Target, a fimbrial biogenesis chaperone from Enterobacterales (possibly a single domain of it): MASQLSFRREGNVLIAENPTPYWLTFSRLHVGASEMDKAQLRLMVPPKGQRQYRLPEGATGKVSWQLIDEDGWDTPFKHQNL

Starting nanobody, numbered sequentially rather than by an antibody scheme: QVQLVESGGGSVQAGGSLRLSCAASGSIFGIDLMGWYRQAPGKQRELVAAIDSVDVTSYADFVKGRFTISRDNAKNTVYLQMNSLKPEDTAVYYCKAITLNDGPPLRLYQYWGQGTQVTVSS

Backbone model:
Amino acid sequence: MASQLSFRREGNVLIAENPTPYWLTFSRLHVGASEMDKAQLRLMVPPKGQRQYRLPEGATGKVSWQLIDEDGWDTPFKHQNL
Amino acid sequence: QVQLVESGGGSVQAGGSLRLSCAASGSIFGIDLMGWYRQAPGKQRELVAAIDSVDVTSYADFVKGRFTISRDNAKNTVYLQMNSLKPEDTAVYYCKAITLNDGPPLRLYQYWGQGTQVTVSS
């Protein structure tokens, strides 16, 4: 179900778009070598909605992420070109 | 440990209203999501409404504006105002809370209440 999560970038803002009916939680999120701050990851991506995350200036590359599944384990990493 | 206590369930006629409450207590380091699920006999438990720590809400499609979730941060309590109730809303309603432990690694913990029965007669 989480395979439909997608991202877009507007400057230093990374926007996660969640078309699923579930609240999604990242365990890891990064753009290239720029790792998303864990305090921001406490903000879940709401169902049928989006969440914005602030990237450090100069972050470049593809987005890579893991979610936390129902059992509290990391899902496999996924990647998307921005 | 987080403990969740629901209240406010009961029986009403179609078109009526009920207000559910769920109070969280225990070792609370911040609750990241609270919400309501329901389970009717022979059906799977389904999300009804949820609210996060910054008051972003979600509602299942079947709610269609009839229910409103809200929270009181000072009391770690969420409410579900249920209006225009229909017989198909009959179910046990469960409160759920999610907390994140931000130690290495980040961990997700889920807590459930005992459930409160809502019965809507035609």

The site includes an exposed aromatic ring, the target's Trp23, along with nonpolar Leu43, Met44, Pro46, Pro47 and Ile68 and charged Arg42 and Arg51. The nanobody approaches Trp23 mainly with CDR2, puts CDR1 by Arg42 and Met44, and extends CDR3 toward Ile68.

All structures and outcomes here come from prediction, and no affinity has been measured. Each candidate is built from and compared with the reference, meaning the best design so far.

## Candidate 1

Asp32 to Leu with Asp52 to Gly makes the modelled interaction weaker. The aspartates form salt bridges with the target's Arg42 and Arg51, respectively. Leu32 packs against target Arg42 and Met44 but cannot pair with a charge, while Gly52 hardly reaches target Trp23. Other contacts shift both ways, but the lost charge pairs are the likeliest cost.

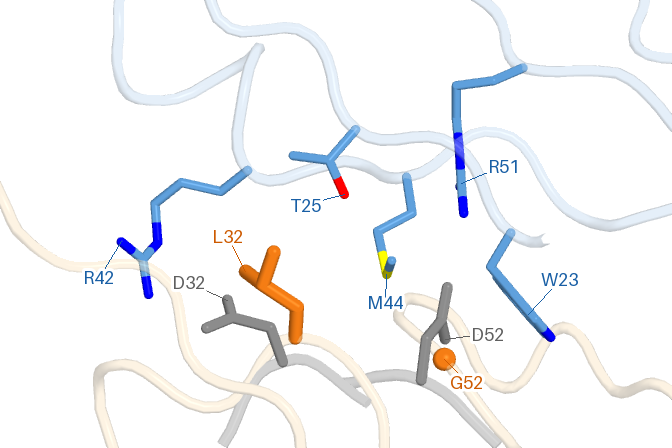
Asp32 to Leu and Asp52 to Gly near target Trp23, Arg42 and Arg51, with old side chains gray, new ones orange and target residues blue. Dashes in these pictures mark polar contacts in a single prediction; the discussion ignores those that don't recur across predictions.

## Candidate 2

With Asp52 to Tyr and Val54 to Ile, computed binding goes down sharply. No reliable pose emerges, so the new contacts are unknown. Tyrosine removes the charge facing target Arg51 and adds bulk beside Trp23, while isoleucine enlarges the side chain resting on target Leu43. Either could be responsible.

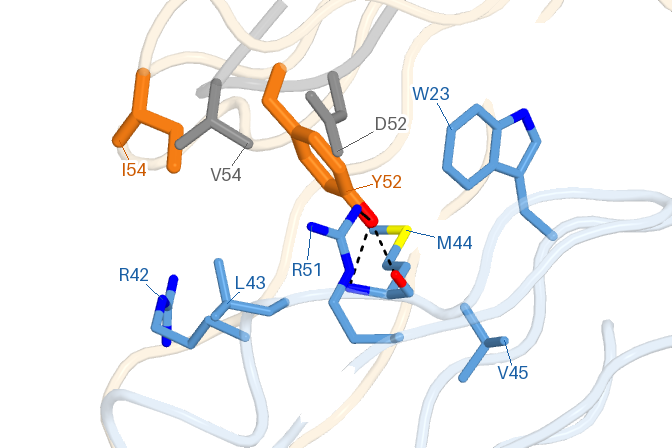
Asp52 to Tyr and Val54 to Ile, with target Trp23, Leu43 and Arg51.

## Candidate 3

Gly30 to Ser plus Leu100 to Ala leaves computed binding about level. Ser30 gains a hydrogen bond to target Arg42. Ala100 keeps its backbone hydrogen bond to that arginine but loses leucine's packing on it and on Thr25. With further contacts made and broken elsewhere, gains and losses may cancel. The reference stays.

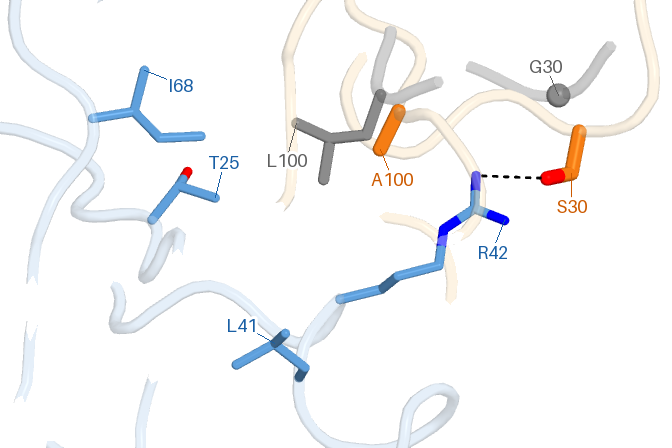
Leu100 to Ala and Gly30 to Ser, with target Thr25 and Arg42.

## Candidate 4

Combining Leu33 to Val and Leu108 to Trp gives what is expected to be a much weaker binder, with no trustworthy pose. In the reference, Leu33 lies against target Trp23 and Met44, and Leu108 against target Ile68. Valine may be too short for its place, or tryptophan too large.

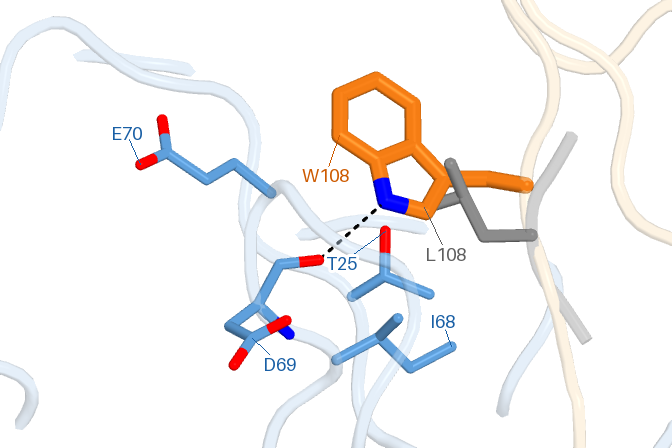
Leu108 to Trp, with target Thr25, Ile68 and Glu70.

## Candidate 5

Gly30 to His and Leu33 to Pro weaken the modelled interaction greatly. The complex cannot be placed with confidence. Proline would give up leucine's reach toward target Trp23 and Met44 and constrain the backbone. Replacing the flexible glycine near target Arg42 could also disturb CDR1.

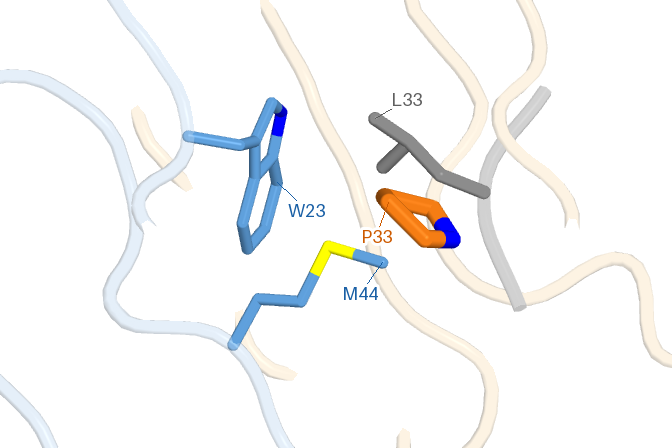
Leu33 to Pro, with target Trp23 and Met44.

## Candidate 6

Asp102 to Gln together with Leu106 to Ile makes the modelled interaction stronger. Asp102 only grazes target Arg42, whereas the longer glutamine packs against it. Ile106 keeps leucine's contact with target Ile68 and adds Ser27 and Leu41, suggesting that branching nearer the backbone suits this surface. Both substitutions enter the reference.

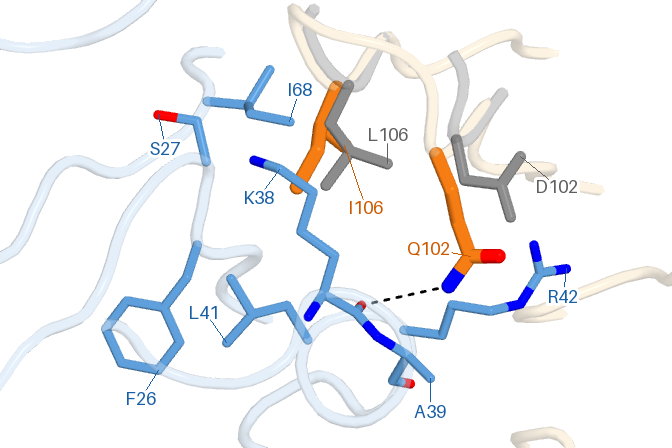
Leu106 to Ile and Asp102 to Gln, with target Ser27, Leu41, Arg42 and Ile68.

## Candidate 7

Computed binding falls steeply with Asp52 to Leu and Leu108 to Gln. There is no dependable pose to inspect, but both reverse the local chemistry. A hydrocarbon replaces the acid paired with target Arg51, and a polar amide replaces the leucine on nonpolar target Ile68.

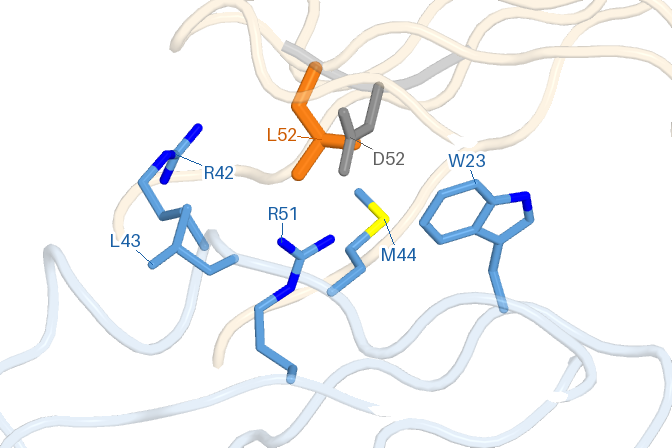
Asp52 to Leu, with target Trp23 and Arg51.

## Candidate 8

After Val56 to Thr and Leu108 to Ala, the design is expected to be a weaker binder. Thr56 keeps valine's contacts with target Trp23 and Pro46, and Ala108 still touches target Ile68, presumably over less area. Elsewhere, the nanobody's Gln102 comes away from target Arg42, while its Ile106 gains a backbone hydrogen bond with target Ser27. The contacts identify no clear cause.

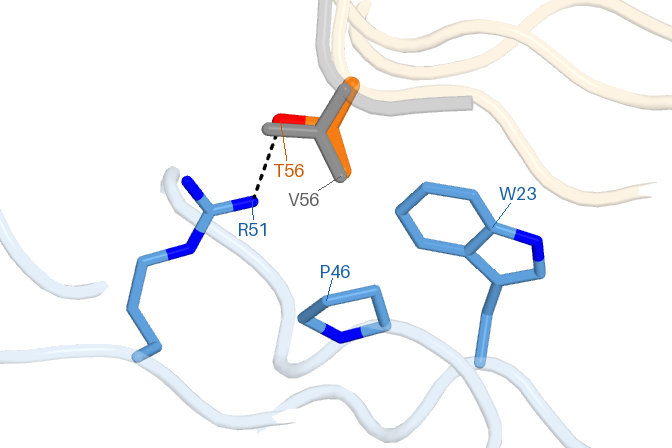
Val56 to Thr, with target Trp23, Pro46 and Arg51.

## Candidate 9

Asp32 to Asn with Thr57 to Val brings computed binding down. Asn32 hydrogen-bonds to target Arg42, including its backbone, but the salt bridge is gone. Position 57 only brushes target Trp23 either way. The nanobody's Ile98 and Gln102 also lose their packing. Since asparagine is close to aspartate in shape, the charge probably matters.

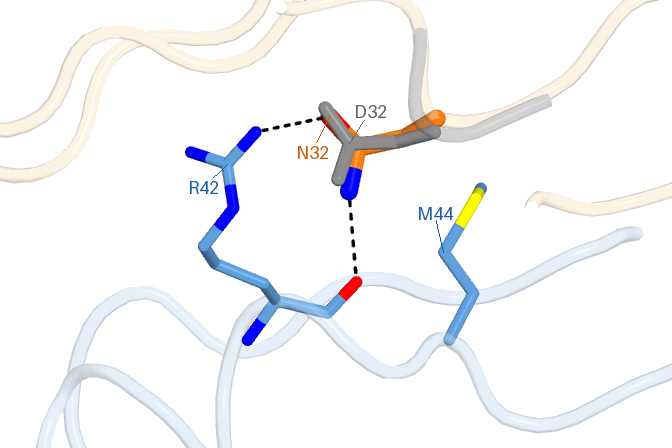
Asp32 to Asn, with target Arg42 and Met44.

## Candidate 10

The modelled interaction gets weaker with Phe29 to His and Ile106 to Leu. Restoring leucine keeps target Ile68 in contact but gives up Ser27 and Leu41. That supports a preference for isoleucine without proving it, because His29 also loses phenylalanine's faint contact with target Arg42.

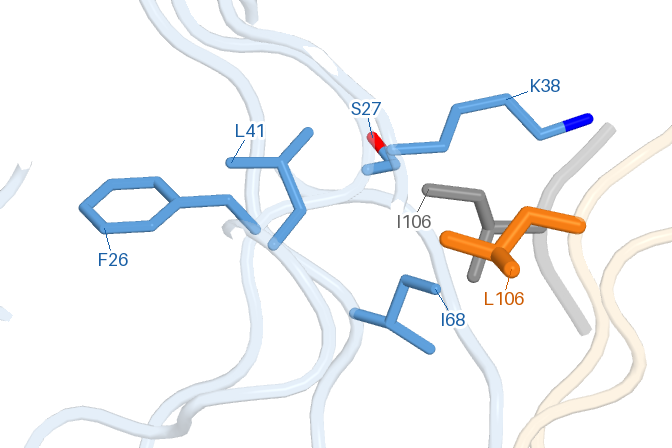
Ile106 to Leu, with target Ser27, Leu41 and Ile68.

## Candidate 11

Phe29 to Gln and Ser58 to Tyr yield a design expected to bind more weakly. Gln29 has no stable target contact. Tyr58 adds packing on target Pro46 but forfeits serine's hydrogen bond to Trp23. The nanobody's Asp52 and Val56 both stop packing on Trp23, and Val56 leaves Pro46, so the ring may be displacing its neighbours.

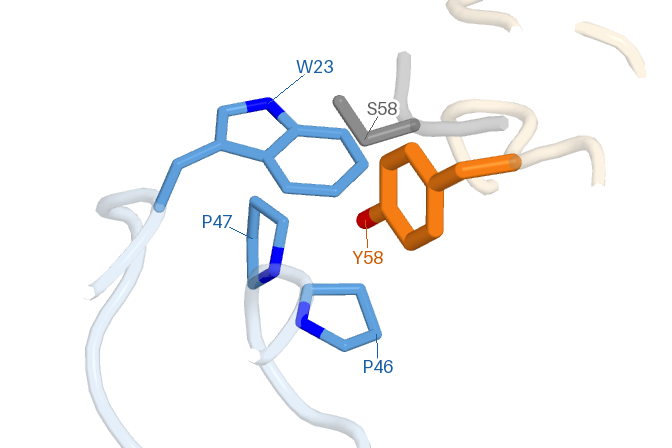
Ser58 to Tyr, with target Trp23, Pro46 and Pro47.

## Candidate 12

With Ser58 to Trp and Ile98 to Val, the modelled interaction gets far weaker. Val98 still touches target Met44. Trp58 packs on target Trp23, Pro46 and Pro47 and hydrogen-bonds to the Pro47 backbone. Yet serine's hydrogen bond and the same neighbouring contacts vanish as with tyrosine, again suggesting crowding.

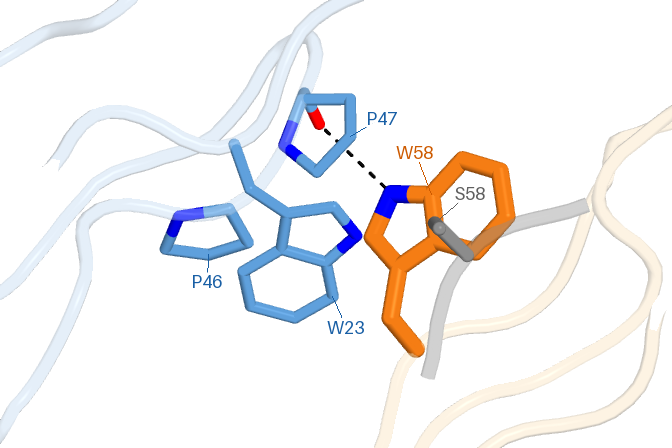
Ser58 to Trp, with target Trp23, Pro46 and Pro47.

## Candidate 13

Asp32 to Tyr plus Leu33 to Arg sends computed binding far down, leaving no credible pose. Tyrosine cannot form the salt bridge with target Arg42. Arginine brings a positive charge to the target's nonpolar Trp23 and Met44, close to Arg42, which is plausibly a poor match.

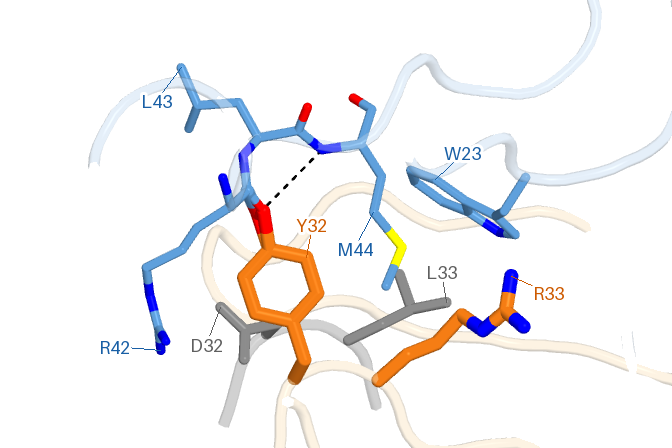
Asp32 to Tyr and Leu33 to Arg, with target Trp23, Arg42 and Met44.

## Candidate 14

A much weaker binder is expected from Leu33 to Val with Ile106 to Tyr. The pose is too uncertain to read. Tyrosine may not fit where isoleucine meets target Ser27, Leu41 and Ile68. However, every candidate so far that replaces Leu33 loses a reliable pose, so the valine is equally suspect.

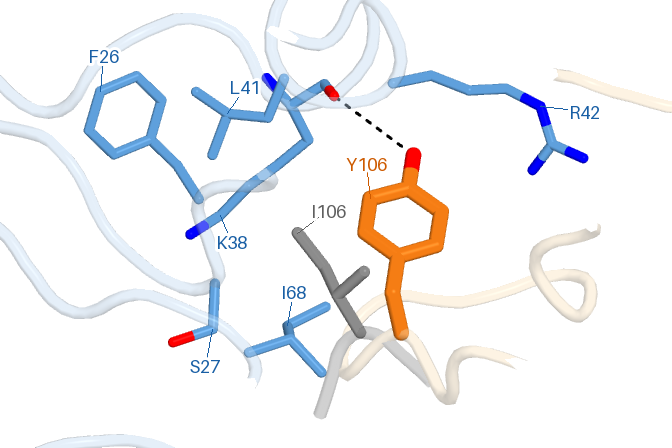
Ile106 to Tyr, with target Ser27, Leu41 and Ile68.

## Candidate 15

Phe29 to Leu and Leu100 to Phe lower computed binding. Phe100 retains packing on target Thr25 and Arg42 and adds Met44, but loses the backbone hydrogen bond to Arg42. Leu29 makes no lasting target contact. Each Phe29 replacement has come with a predicted decline, so that ring may support CDR1, though it is never changed alone.

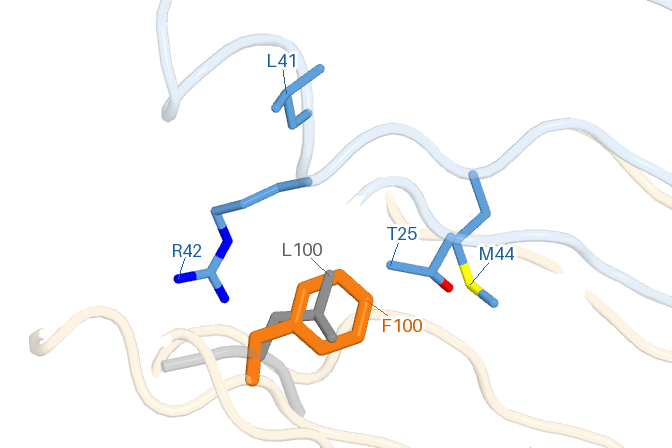
Leu100 to Phe, with target Thr25, Arg42 and Met44.

## Candidate 16

Val56 to Thr and Pro104 to Asp raise computed binding. Pro104 has no steady partner, whereas Asp104 forms salt bridges with target Arg28 and Lys38. Thr56 keeps its packing on target Trp23 and Pro46 and here hydrogen-bonds to Arg51. Threonine also appeared in candidate 8, where computed binding fell, so the aspartate seems the likelier contributor. Both are carried forward.

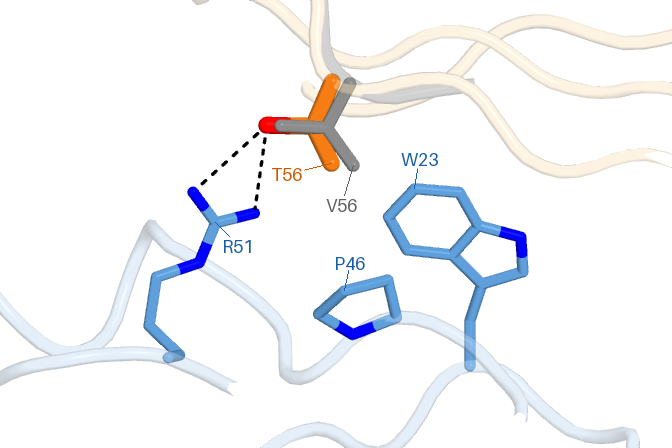
Val56 to Thr, with target Trp23, Pro46 and Arg51.

## Candidate 17

With Asn101 to Glu and Pro105 to Lys, the design is expected to be a stronger binder. Position 101 has no steady target contact before or after. Pro105 merely skims target Arg28 and Asp74, while Lys105 packs on both and on Ser27, and forms a salt bridge with Asp74.

The nanobody's Gln102 also reaches target Lys38 and Ala39, and its Ile106 gains a backbone hydrogen bond with target Ser27, although its Leu100 loses the one to target Arg42. Lysine offers the more direct explanation, but its effect is not isolated. Both substitutions are kept.

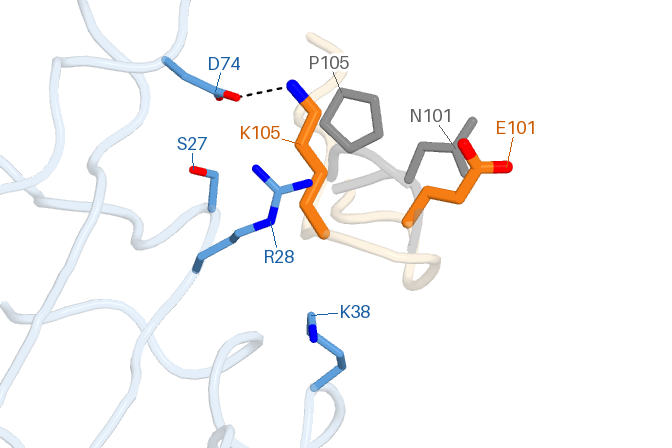
Pro105 to Lys and Asn101 to Glu, with target Ser27, Arg28, Lys38 and Asp74.

## What the target wants

Candidate 17 is the best design overall: QVQLVESGGGSVQAGGSLRLSCAASGSIFGIDLMGWYRQAPGKQRELVAAIDSVDTTSYADFVKGRFTISRDNAKNTVYLQMNSLKPEDTAVYYCKAITLEQGDKIRLYQYWGQGTQVTVSS

It carries Thr56, Glu101, Gln102, Asp104, Lys105 and Ile106. Its modelled interaction is far stronger than that of the starting design, and its interface is confidently predicted.

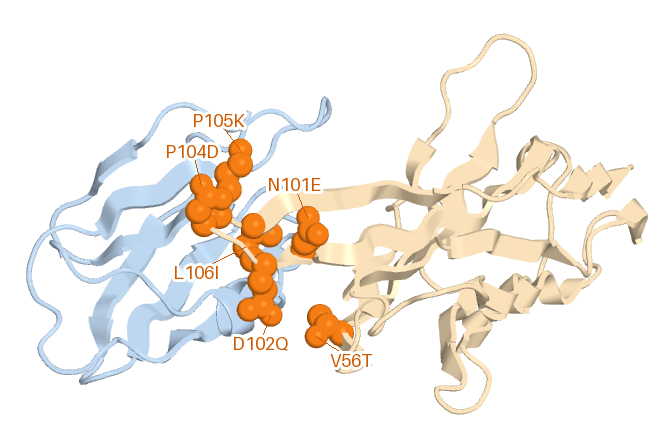
The whole final complex, with the target pale blue, the nanobody pale orange and side chains that differ from the start as orange spheres.

In CDR1 and CDR2, the predictions favor keeping the existing chemistry: Asp32 facing target Arg42, Asp52 facing target Arg51, and Leu33 against target Trp23 and Met44. Compact side chains at nanobody positions 50, 56 and 58 suit the surface around target Trp23, with Ser58 providing a hydrogen bond.

In CDR3, they favor aliphatic packing from Ile106 on target Ser27 and Leu41, and from Leu108 on target Thr25 and Ile68, with Gln102 along target Lys38, Ala39 and Arg42. They also favor complementary charges: Asp104 for target Arg28 and Lys105 for target Asp74.

Substitutions were always tested in pairs, so these individual preferences are inferences. On that evidence, avoid neutralizing Asp32 or Asp52, replacing Leu33, Phe29 or Leu108, and putting large aromatic rings at position 58, where added contacts appear to cost the neighbouring ones.